Mutating an antibody Fv against a Mortierellaceae NTF2 domain-containing protein

Target, the NTF2 domain-containing protein: MLHAQIAAGFSQTYFDIVKNDSNPKDFTNFYRADSLLNVNAKPVAGVDNICKELAGVYSSMRLLNTVTLSQPSEKDILVVVAGRSEKISGDETLSVSHTFLLKSIDGTKDFYVLNHVMAYKDL

Starting Fv, heavy chain (HC) and light chain (LC) each numbered sequentially: VH: EVKLLESGPGLVQPSQTLSLTCTVSGFYSFSTEPSWVRQPPGKGLEWIAAIILDVIKEYNSALKSRLSINRDTSKSQVFLKMNSLQTEDTAIYFCTRSGEGSVFGYWGPGTMVTVSS VL: DIQMTQSPPSLSASLGDKVTITCQASQDISKYLAWYQQKPGKAPRQLIRYASKLQLGTPSRFSGSGSGRDFSFSISNVASEDIASYYCLQYDDPYTFGAGTKLEIK

A model of the two together, with the target as the first chain:
């Protein structure tokens, strides 16, 4: 199914960046001015703010692996990623959930992240 | 900077297999979609095939049985194969790419393929 | 498969004229239609996406409109540099070009 293949490719691209480099500028092209991030019920808006927040969160943990699921909505794609990470400050393993709404740009197969919800338990 | 450059055999005989290569630079987005479009001499544009993320392949339905599109991510190359060539397959073959808010917004200069005995 | 009927196949205009080209889809394609210009011996250039959105660098005298099945493309104040063939493209599922319109200047 096309949406599942696109979601898998998006997830691979996105989380390869997370694994290798958490520079805020590496996330800029995934988000636009109308994007909204929510991290554990903390809303973040604006591309620069979103990328800075993500870089901070991703640098505090090391990603181990991910599982990607998806569902189409017209030309858009809902992507759910279940991840396992280790905290940098400890040896704890935690589950990190991501939900991305990939918004099609004008009906094309060019997407950006319109909504991103990240949830994990900070113990 | 986005650059696309096609290469191909130029002259081929009927019944042979066409092999085309497009070298694509400037990949940045996870949703980049290379495509092939052809144009017979004096005629219009015809979309042939597209590939997304190395695995999602779409083909023009009239040509699908003869086509194969593949991508080598390590070399930034996209390949088109077309089996059982006929003289009607004589055309300029363009490599094109979507992305950055465009639909087929980046084009190579095209390569001429002549199918003649 | 989605068929695209583009008309007219050719057009002759004087400098300064307004010209209009149409494309009709065989089914509802919403606004998932683009327009291309191809000058002789050159690769095509995208002018318009999403029926009416001008690409960066497209002069404002080019315009597009329509949704569903019926679409129009217009050039106001035609200039000699507009000598080209013009194509619509549906990109709803998956891709179909119209047959093209050749614009000539008298």
């Amino acid at each position: 199914m096309l949406h599942a293949q696109i979601a898998a490719g998006f997830s691979q691209t996105y989380f390869d960046i997370v694994k290798n480099d958490s520079n805020p500028k590496d996330f800029t092209n995934f988000y636009r001015a109308d994007s909204l991030l929510n991290v554990n019920a903390k809303p973040v808006a604006g591309v620069d703010n979103i990328c800075k927040e993500l870089a901070g969160v991703y640098s505090s943990m090391r990603l181990l692996n991910t599982v990607t699921l998806s569902q189409p909505s017209e030309k858009d794609i809902l992507v759910v990623v279940a991840g396992r990470s280790e905290k940098i400050s400890g040896d704890e393993t935690l589950s990190v959930s991501h939900t991305f709404l990939l918004k099609s740009i004008d009906g094309t197969k060019d997407f950006y992240v319109l909504n991103h919800v990240m949830a994990y338990k900070d113990l | 900077e986005v650059k696309l450059l096609e290469s191909g055999p130029g002259l081929v005989q009927p019944s042979q297999t066409l092999s085309l290569t497009c070298t694509v630079s400037g990949f940045y987005s996870f949703s980049t979609e290379p495509s092939w479009v052809r144009q017979p001499p004096g005629k219009g544009l015809e979309w042939i095939a597209a590939i997304i993320l190395d695995v999602i392949k779409e083909y023009n339905s009239a040509l699908k049985s003869r086509l194969s599109i593949n991508r080598d991510t390590s070399k930034s190359q996209v390949f088109l194969k077309m089996n059982s060539l006929q003289t009607e397959d004589t055309a300029i073959y363009f490599c094109t790419r979507s992305g950055e808010g465009s639909v087929f917004g980046y084009w190579g200069p095209g390569t001429m393929v002549t199918v003649s005995s | 498969d989605i068929q695209m009927t583009q008309s007219p196949p050719s057009l002759s205009a004087s400098l300064g004229d307004k010209v209009t080209i149409t494309c009709q889809a065989s089914q509802d394609i919403s606004k998932y239609l683009a327009w291309y210009q191809q000058k002789p011996g050159k690769a095509p250039r995208q002018l318009i996406r999403y029926a009416s959105k001008l690409q960066l660098g497209t002069p404002s005298r080019f315009s597009g409109s329509g949704s569903g099945r019926d679409f129009s493309f217009s050039i106001s104040n035609v200039a000699s540099e507009d000598i080209a063939s013009y194509y619509c493209l549906q990109y709803d599922d998956p891709y179909t070009f119209g047959a093209g319109t050749k614009l000539e200047i008298k």

All structures and binding effects here were computed, not measured.

Round 1 changed HC F to N at position 30 and V to P at 103, which greatly decreased predicted affinity. No reliable pose emerged. HC F30 had nestled against target F10, T13, F30 and F111, and HC V103 against target T108. Small, polar asparagine probably suited that aromatic patch poorly, though proline could also have distorted CDR-H3.

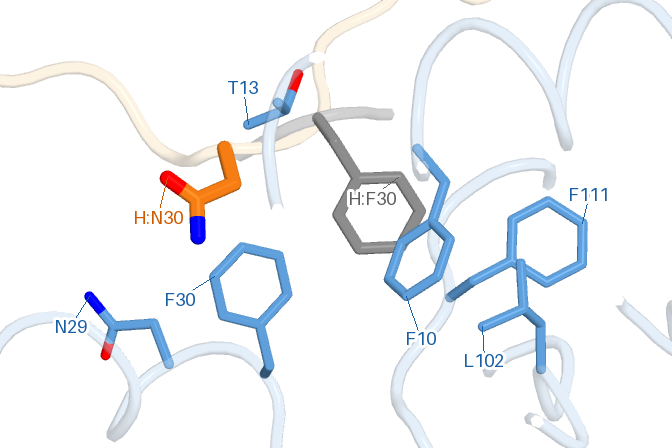
HC F to N at 30, overlaid on the earlier pose near target F10, T13, F30 and F111, with the old side chain gray, the new orange and target residues blue. Throughout, dashed lines are the polar contacts of just the one model drawn; a bond that most other predictions lack is treated as absent in the text.

Round 2 combined HC F to V at position 30, HC I to S at 56 and LC Y to N at 50. Predicted binding went sharply downward, leaving the pose uncertain. Smaller side chains plausibly gave up packing at the aromatic patch, target L2, Q5 and I6, and target D106, respectively.

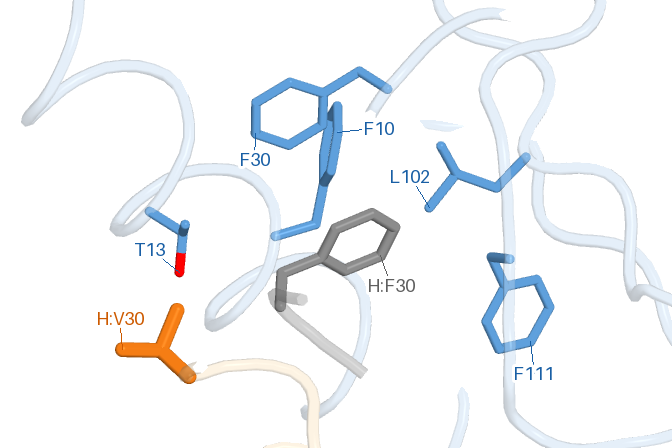
HC F to V at 30, overlaid on the earlier pose near target F10, F30 and F111.

Round 3 paired HC E to S at position 100 with LC Y to N at 32, and the predicted effect was inconsequential. HC S100 kept the backbone hydrogen bond to target D110, which needs no particular side chain. LC N32 only grazed target K75, D106 and G107, where tyrosine had packed, and LC Y95 lost its hydrogen bond to target K109. Neither mutation was kept.

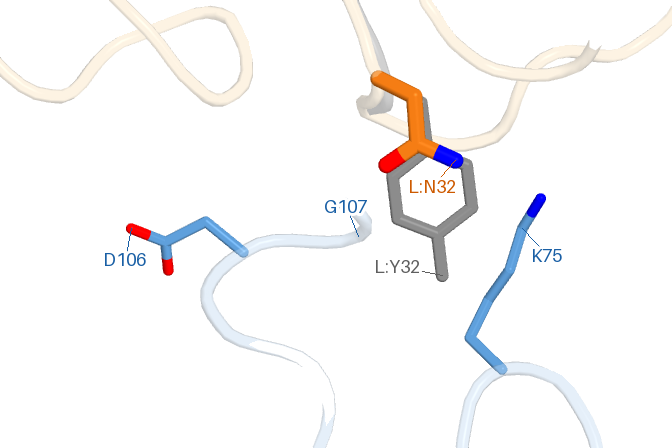
LC Y to N at 32, with target K75, D106 and G107.

Round 4 tried LC Y to F at position 32 and Y to R at 91. In short, much worse binding was predicted, without a dependable pose. LC Y91 had hydrogen-bonded to the backbone of target D106 and lain against G107 and T108. Since round 3 tolerated losing LC Y32, the flexible, charged arginine was the likelier culprit.

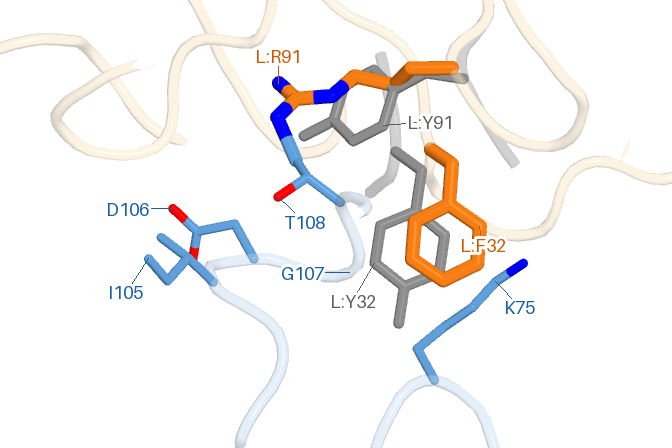
LC Y to F at 32 and Y to R at 91, with target K75, D106, G107 and T108.

In round 5, with HC Y to L at position 28 and G to K at 99, modelled engagement persisted about unchanged. Old and new residues alike only brushed target N29 and D110, respectively, although LC K53 stopped packing on target D106. The starting Fv remained the best design so far.

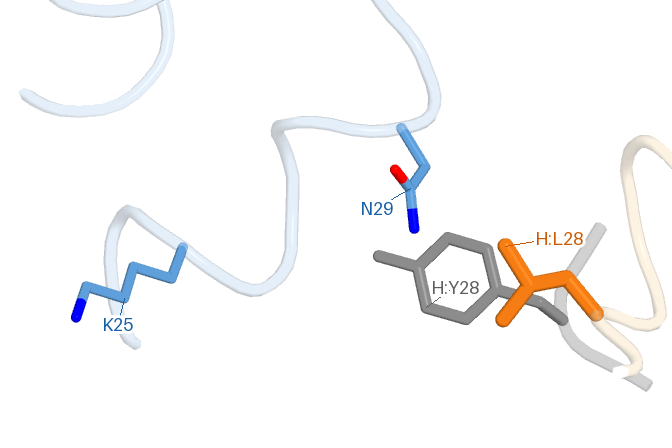
HC Y to L at 28, with target K25 and N29.

Round 6 changed HC F to Y at position 30, S to D at 31 and L to K at 53, greatly lowering predicted affinity. The pose was unresolved. HC S31 had hydrogen-bonded to target D110, which could repel an aspartate. The mutations also brought a hydroxyl to the aromatic patch and a charge where leucine had met target I6 and G9.

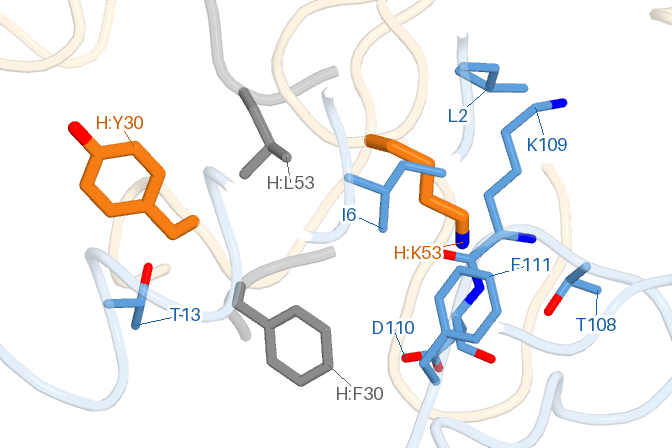
HC L to K at 53 and F to Y at 30, overlaid on the earlier pose near target I6, T13 and F111.

Round 7 combined HC E to D at position 33, HC I to Y at 52 and LC Y to S at 91. Predicted binding fell steeply, with no trustworthy pose. HC E33 had skimmed target K109 and HC I52 had packed against it. Losing the LC Y91 ring beside target G107 and T108 was one plausible cause.

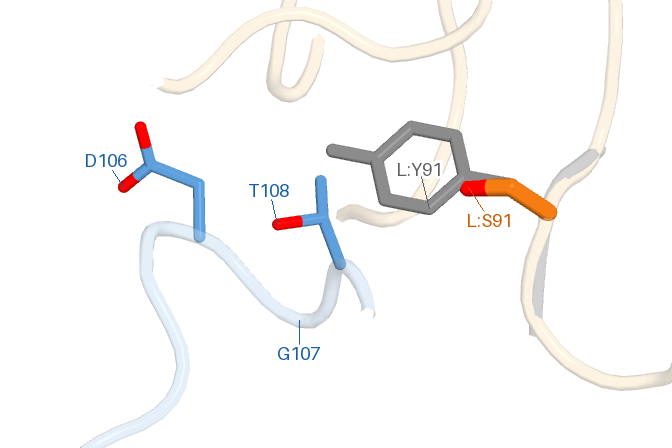
LC Y to S at 91, overlaid on the earlier pose near target D106, G107 and T108.

Round 8 tested HC V to L at position 55, HC V to F at 103 and LC R to L at 49. The computed verdict was strongly detrimental, and the pose unsettled. HC V55 had made no lasting contact. More likely, phenylalanine crowded target T108, or removing framework LC R49 cost a useful salt bridge to target D106.

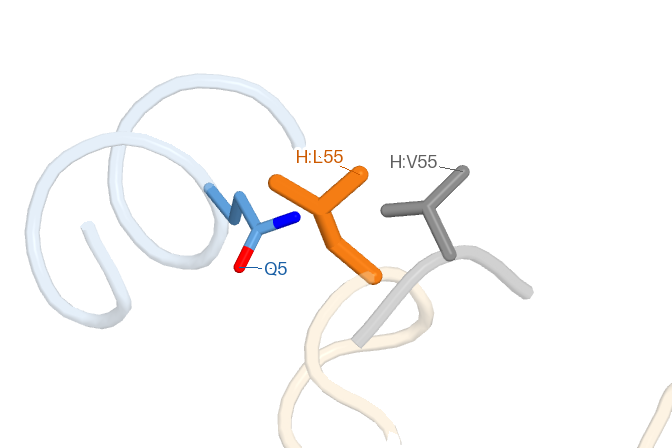
HC V to L at 55, overlaid on the earlier pose near target Q5.

Round 9 brought HC L to N at position 53, LC Y to M at 50 and LC Y to S at 91. Much weaker binding was expected, and no pose was convincing. Both tyrosines had contacted target D106, so that loop may have lost support. The effect of replacing HC L53, beside target I6 and G9, could not be separated.

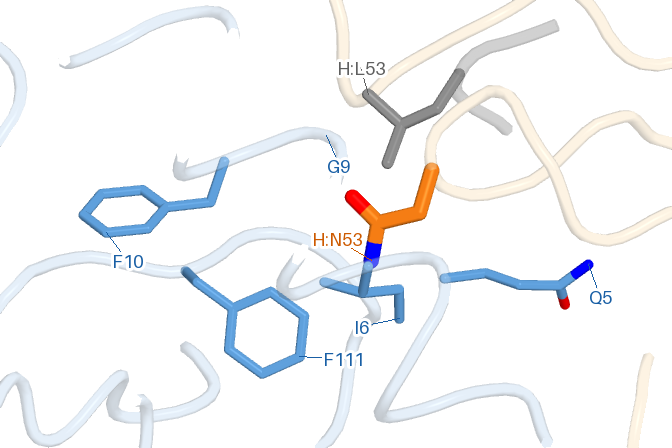
HC L to N at 53, overlaid on the earlier pose near target I6, G9 and F10.

In round 10, with HC L to E at position 53 and LC Y to F at 50, predicted engagement held roughly steady. LC F50 still packed on target D106, suggesting the hydroxyl was dispensable. HC E53 left target I6 and G9 and only grazed Q5, and HC I56 lost target I6. New packing by HC E33, I52 and V55 on target K109, L2 and Q5, respectively, perhaps compensated. The pair was not kept.

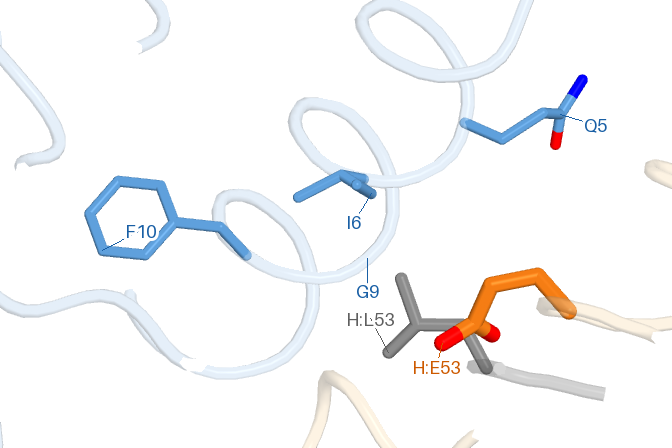
HC L to E at 53, with target Q5, I6 and G9.

Round 11 changed HC I to V at position 56, HC G to S at 101 and LC Y to H at 95, markedly reducing predicted affinity. The complex could not be placed reliably. Valine only trimmed the side chain facing target L2, Q5 and I6. Serine might have disturbed the HC G101 backbone bond to target D110, and histidine might not have reached target K109.

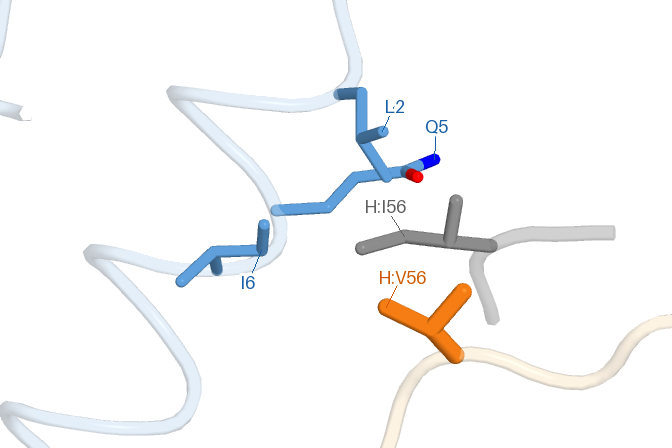
HC I to V at 56, with target L2, Q5 and I6.

Round 12 paired LC Y to F at position 91 with Y to R at 95. Computed binding dropped a long way, leaving the pose in doubt. Phenylalanine lacked the hydroxyl that probably bonded to the target D106 backbone, and arginine put positive charge near target K109. Either could have been responsible.

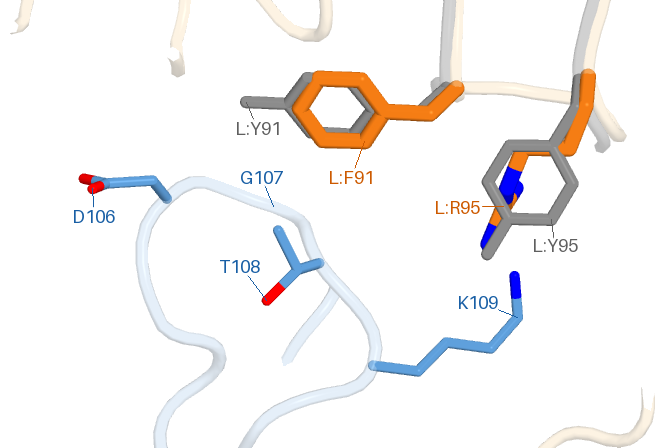
LC Y to F at 91 and Y to R at 95, overlaid on the earlier pose near target D106 to K109.

Round 13 tried HC S to A at position 31, LC K to I at 53 and LC D to E at 92. The prediction was strongly unfavorable, with no credible pose. The first two removed groups that had hydrogen-bonded to target D110 and salt-bridged to D106. Glutamate kept its charge but may have fitted the salt bridge to target K75 less well.

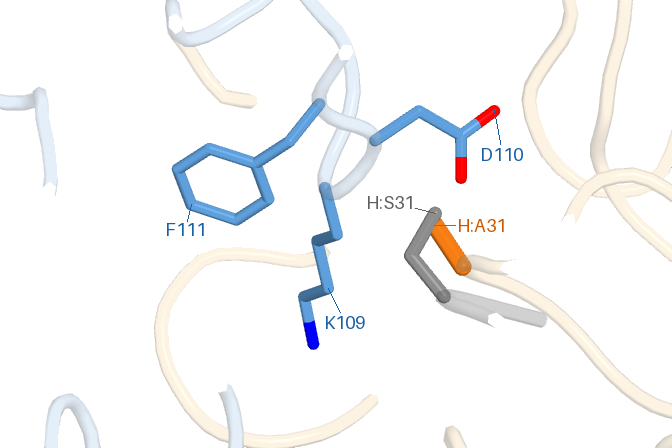
HC S to A at 31, with target K109, D110 and F111.

Round 14 paired HC I to V at position 56 with LC P to S at 94. Better binding was predicted, and this became the best design so far. HC V56 kept target Q5 and I6 but lost L2, while HC S31 gained packing on target F111. LC 94 made no stable contact before or after, so the contacts did not clearly explain the gain. Valine's success here suggested that the other mutations had caused the drop in round 11.

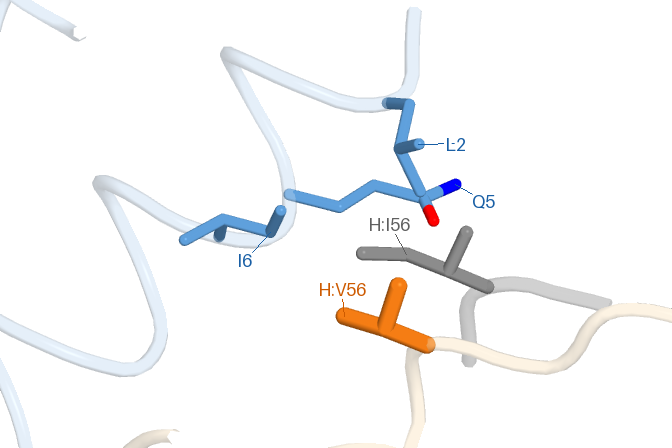
HC I to V at 56, with target L2, Q5 and I6.

In round 15, which added LC Y to N at position 91, D to N at 92 and Y to G at 95, predicted engagement waned severely. No firm pose remained. These CDR-L3 mutations removed the ring against target G107 and T108, the charge paired with K75 and the hydrogen-bond partner of K109, probably too much at once.

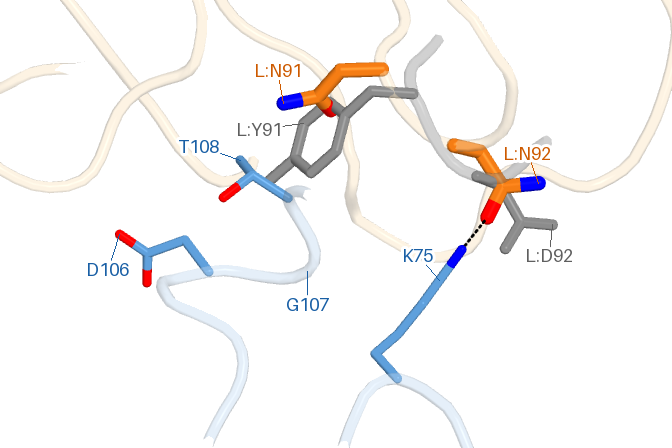
LC Y to N at 91 and D to N at 92, with target K75, D106, G107 and T108.

Round 16 gave the round 14 design HC V to T at position 55, HC V to A at 103 and LC Q to E at 55, increasing predicted affinity. All three were kept. HC T55 newly brushed target G9, HC A103 eased away from target T108, and LC 55 still had no steady contact. HC E33 gained a salt bridge to target K109. At target D110, HC Y28 gained packing and a hydrogen bond, while HC S31 lost packing and HC E100 its backbone bond. The benefit may therefore have been indirect.

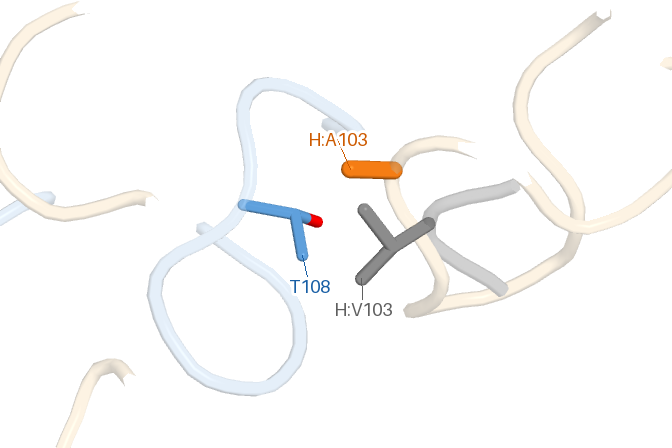
HC V to A at 103, with target T108.

Round 17 added HC I to W at position 52, HC L to N at 53 and LC Y to Q at 32. Predicted binding moved upward, and all three were kept. Where isoleucine had by now only grazed target K109, HC W52 packed on target I6, G9, K109 and F111 and hydrogen-bonded to the K109 backbone. HC N53 traded packing on target I6, G9 and F10 for a hydrogen bond to T13. LC Q32 retained target K75 and G107 but lost D106.

HC F30 regained target T13, and HC S31 and E100 recovered their target D110 contacts, while HC Y28 lost its own and HC E100 stopped packing on target R32. Tryptophan plausibly covered the surface leucine vacated, which might explain why the same asparagine fared differently in round 9, though no mutation was tested alone.

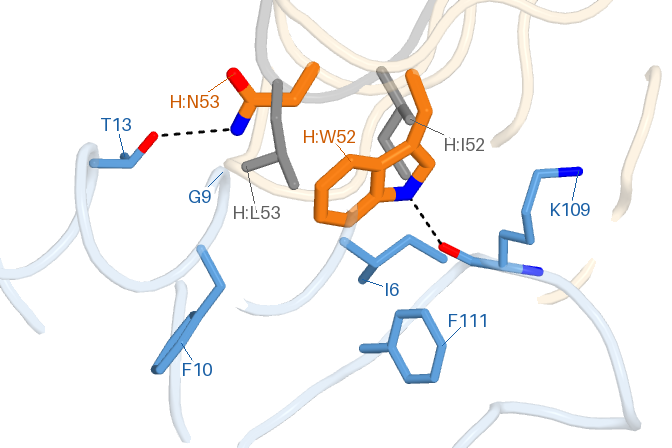
HC I to W at 52 and L to N at 53, with target I6, G9, T13, K109 and F111.

The round 17 design was the overall best, with a confidently modelled interface and far better predicted binding than the start: VH: EVKLLESGPGLVQPSQTLSLTCTVSGFYSFSTEPSWVRQPPGKGLEWIAAIWNDTVKEYNSALKSRLSINRDTSKSQVFLKMNSLQTEDTAIYFCTRSGEGSAFGYWGPGTMVTVSS VL: DIQMTQSPPSLSASLGDKVTITCQASQDISKQLAWYQQKPGKAPRQLIRYASKLELGTPSRFSGSGSGRDFSFSISNVASEDIASYYCLQYDDSYTFGAGTKLEIK

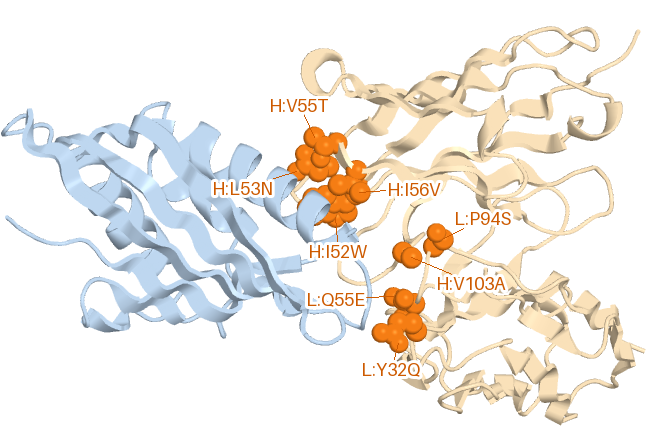
The whole final complex, with the target pale blue, the binder pale orange and mutated side chains as orange spheres.

On the target's helical face and neighboring F111, the predictions favored phenylalanine at HC 30, tryptophan at HC 52 alongside a hydrogen-bonding asparagine at HC 53, and a compact valine at HC 56. Around the target's D106 to D110 loop, they favored complementary charge: basic LC R49 and K53 for D106, and acidic HC E33 and E58 for K109, with LC D92 meeting nearby target K75. Tyrosines at LC 91 and 95, an aromatic ring at LC 50, serine at HC 31, glycine at HC 101 and a small residue at HC 103 completed the fit.

The predictions argued most consistently against replacing HC F30, LC Y91 or LC Y95, and also disfavored placing like charges beside target K109 or D110. Those warnings all came from combined mutations, so each position's share remained uncertain.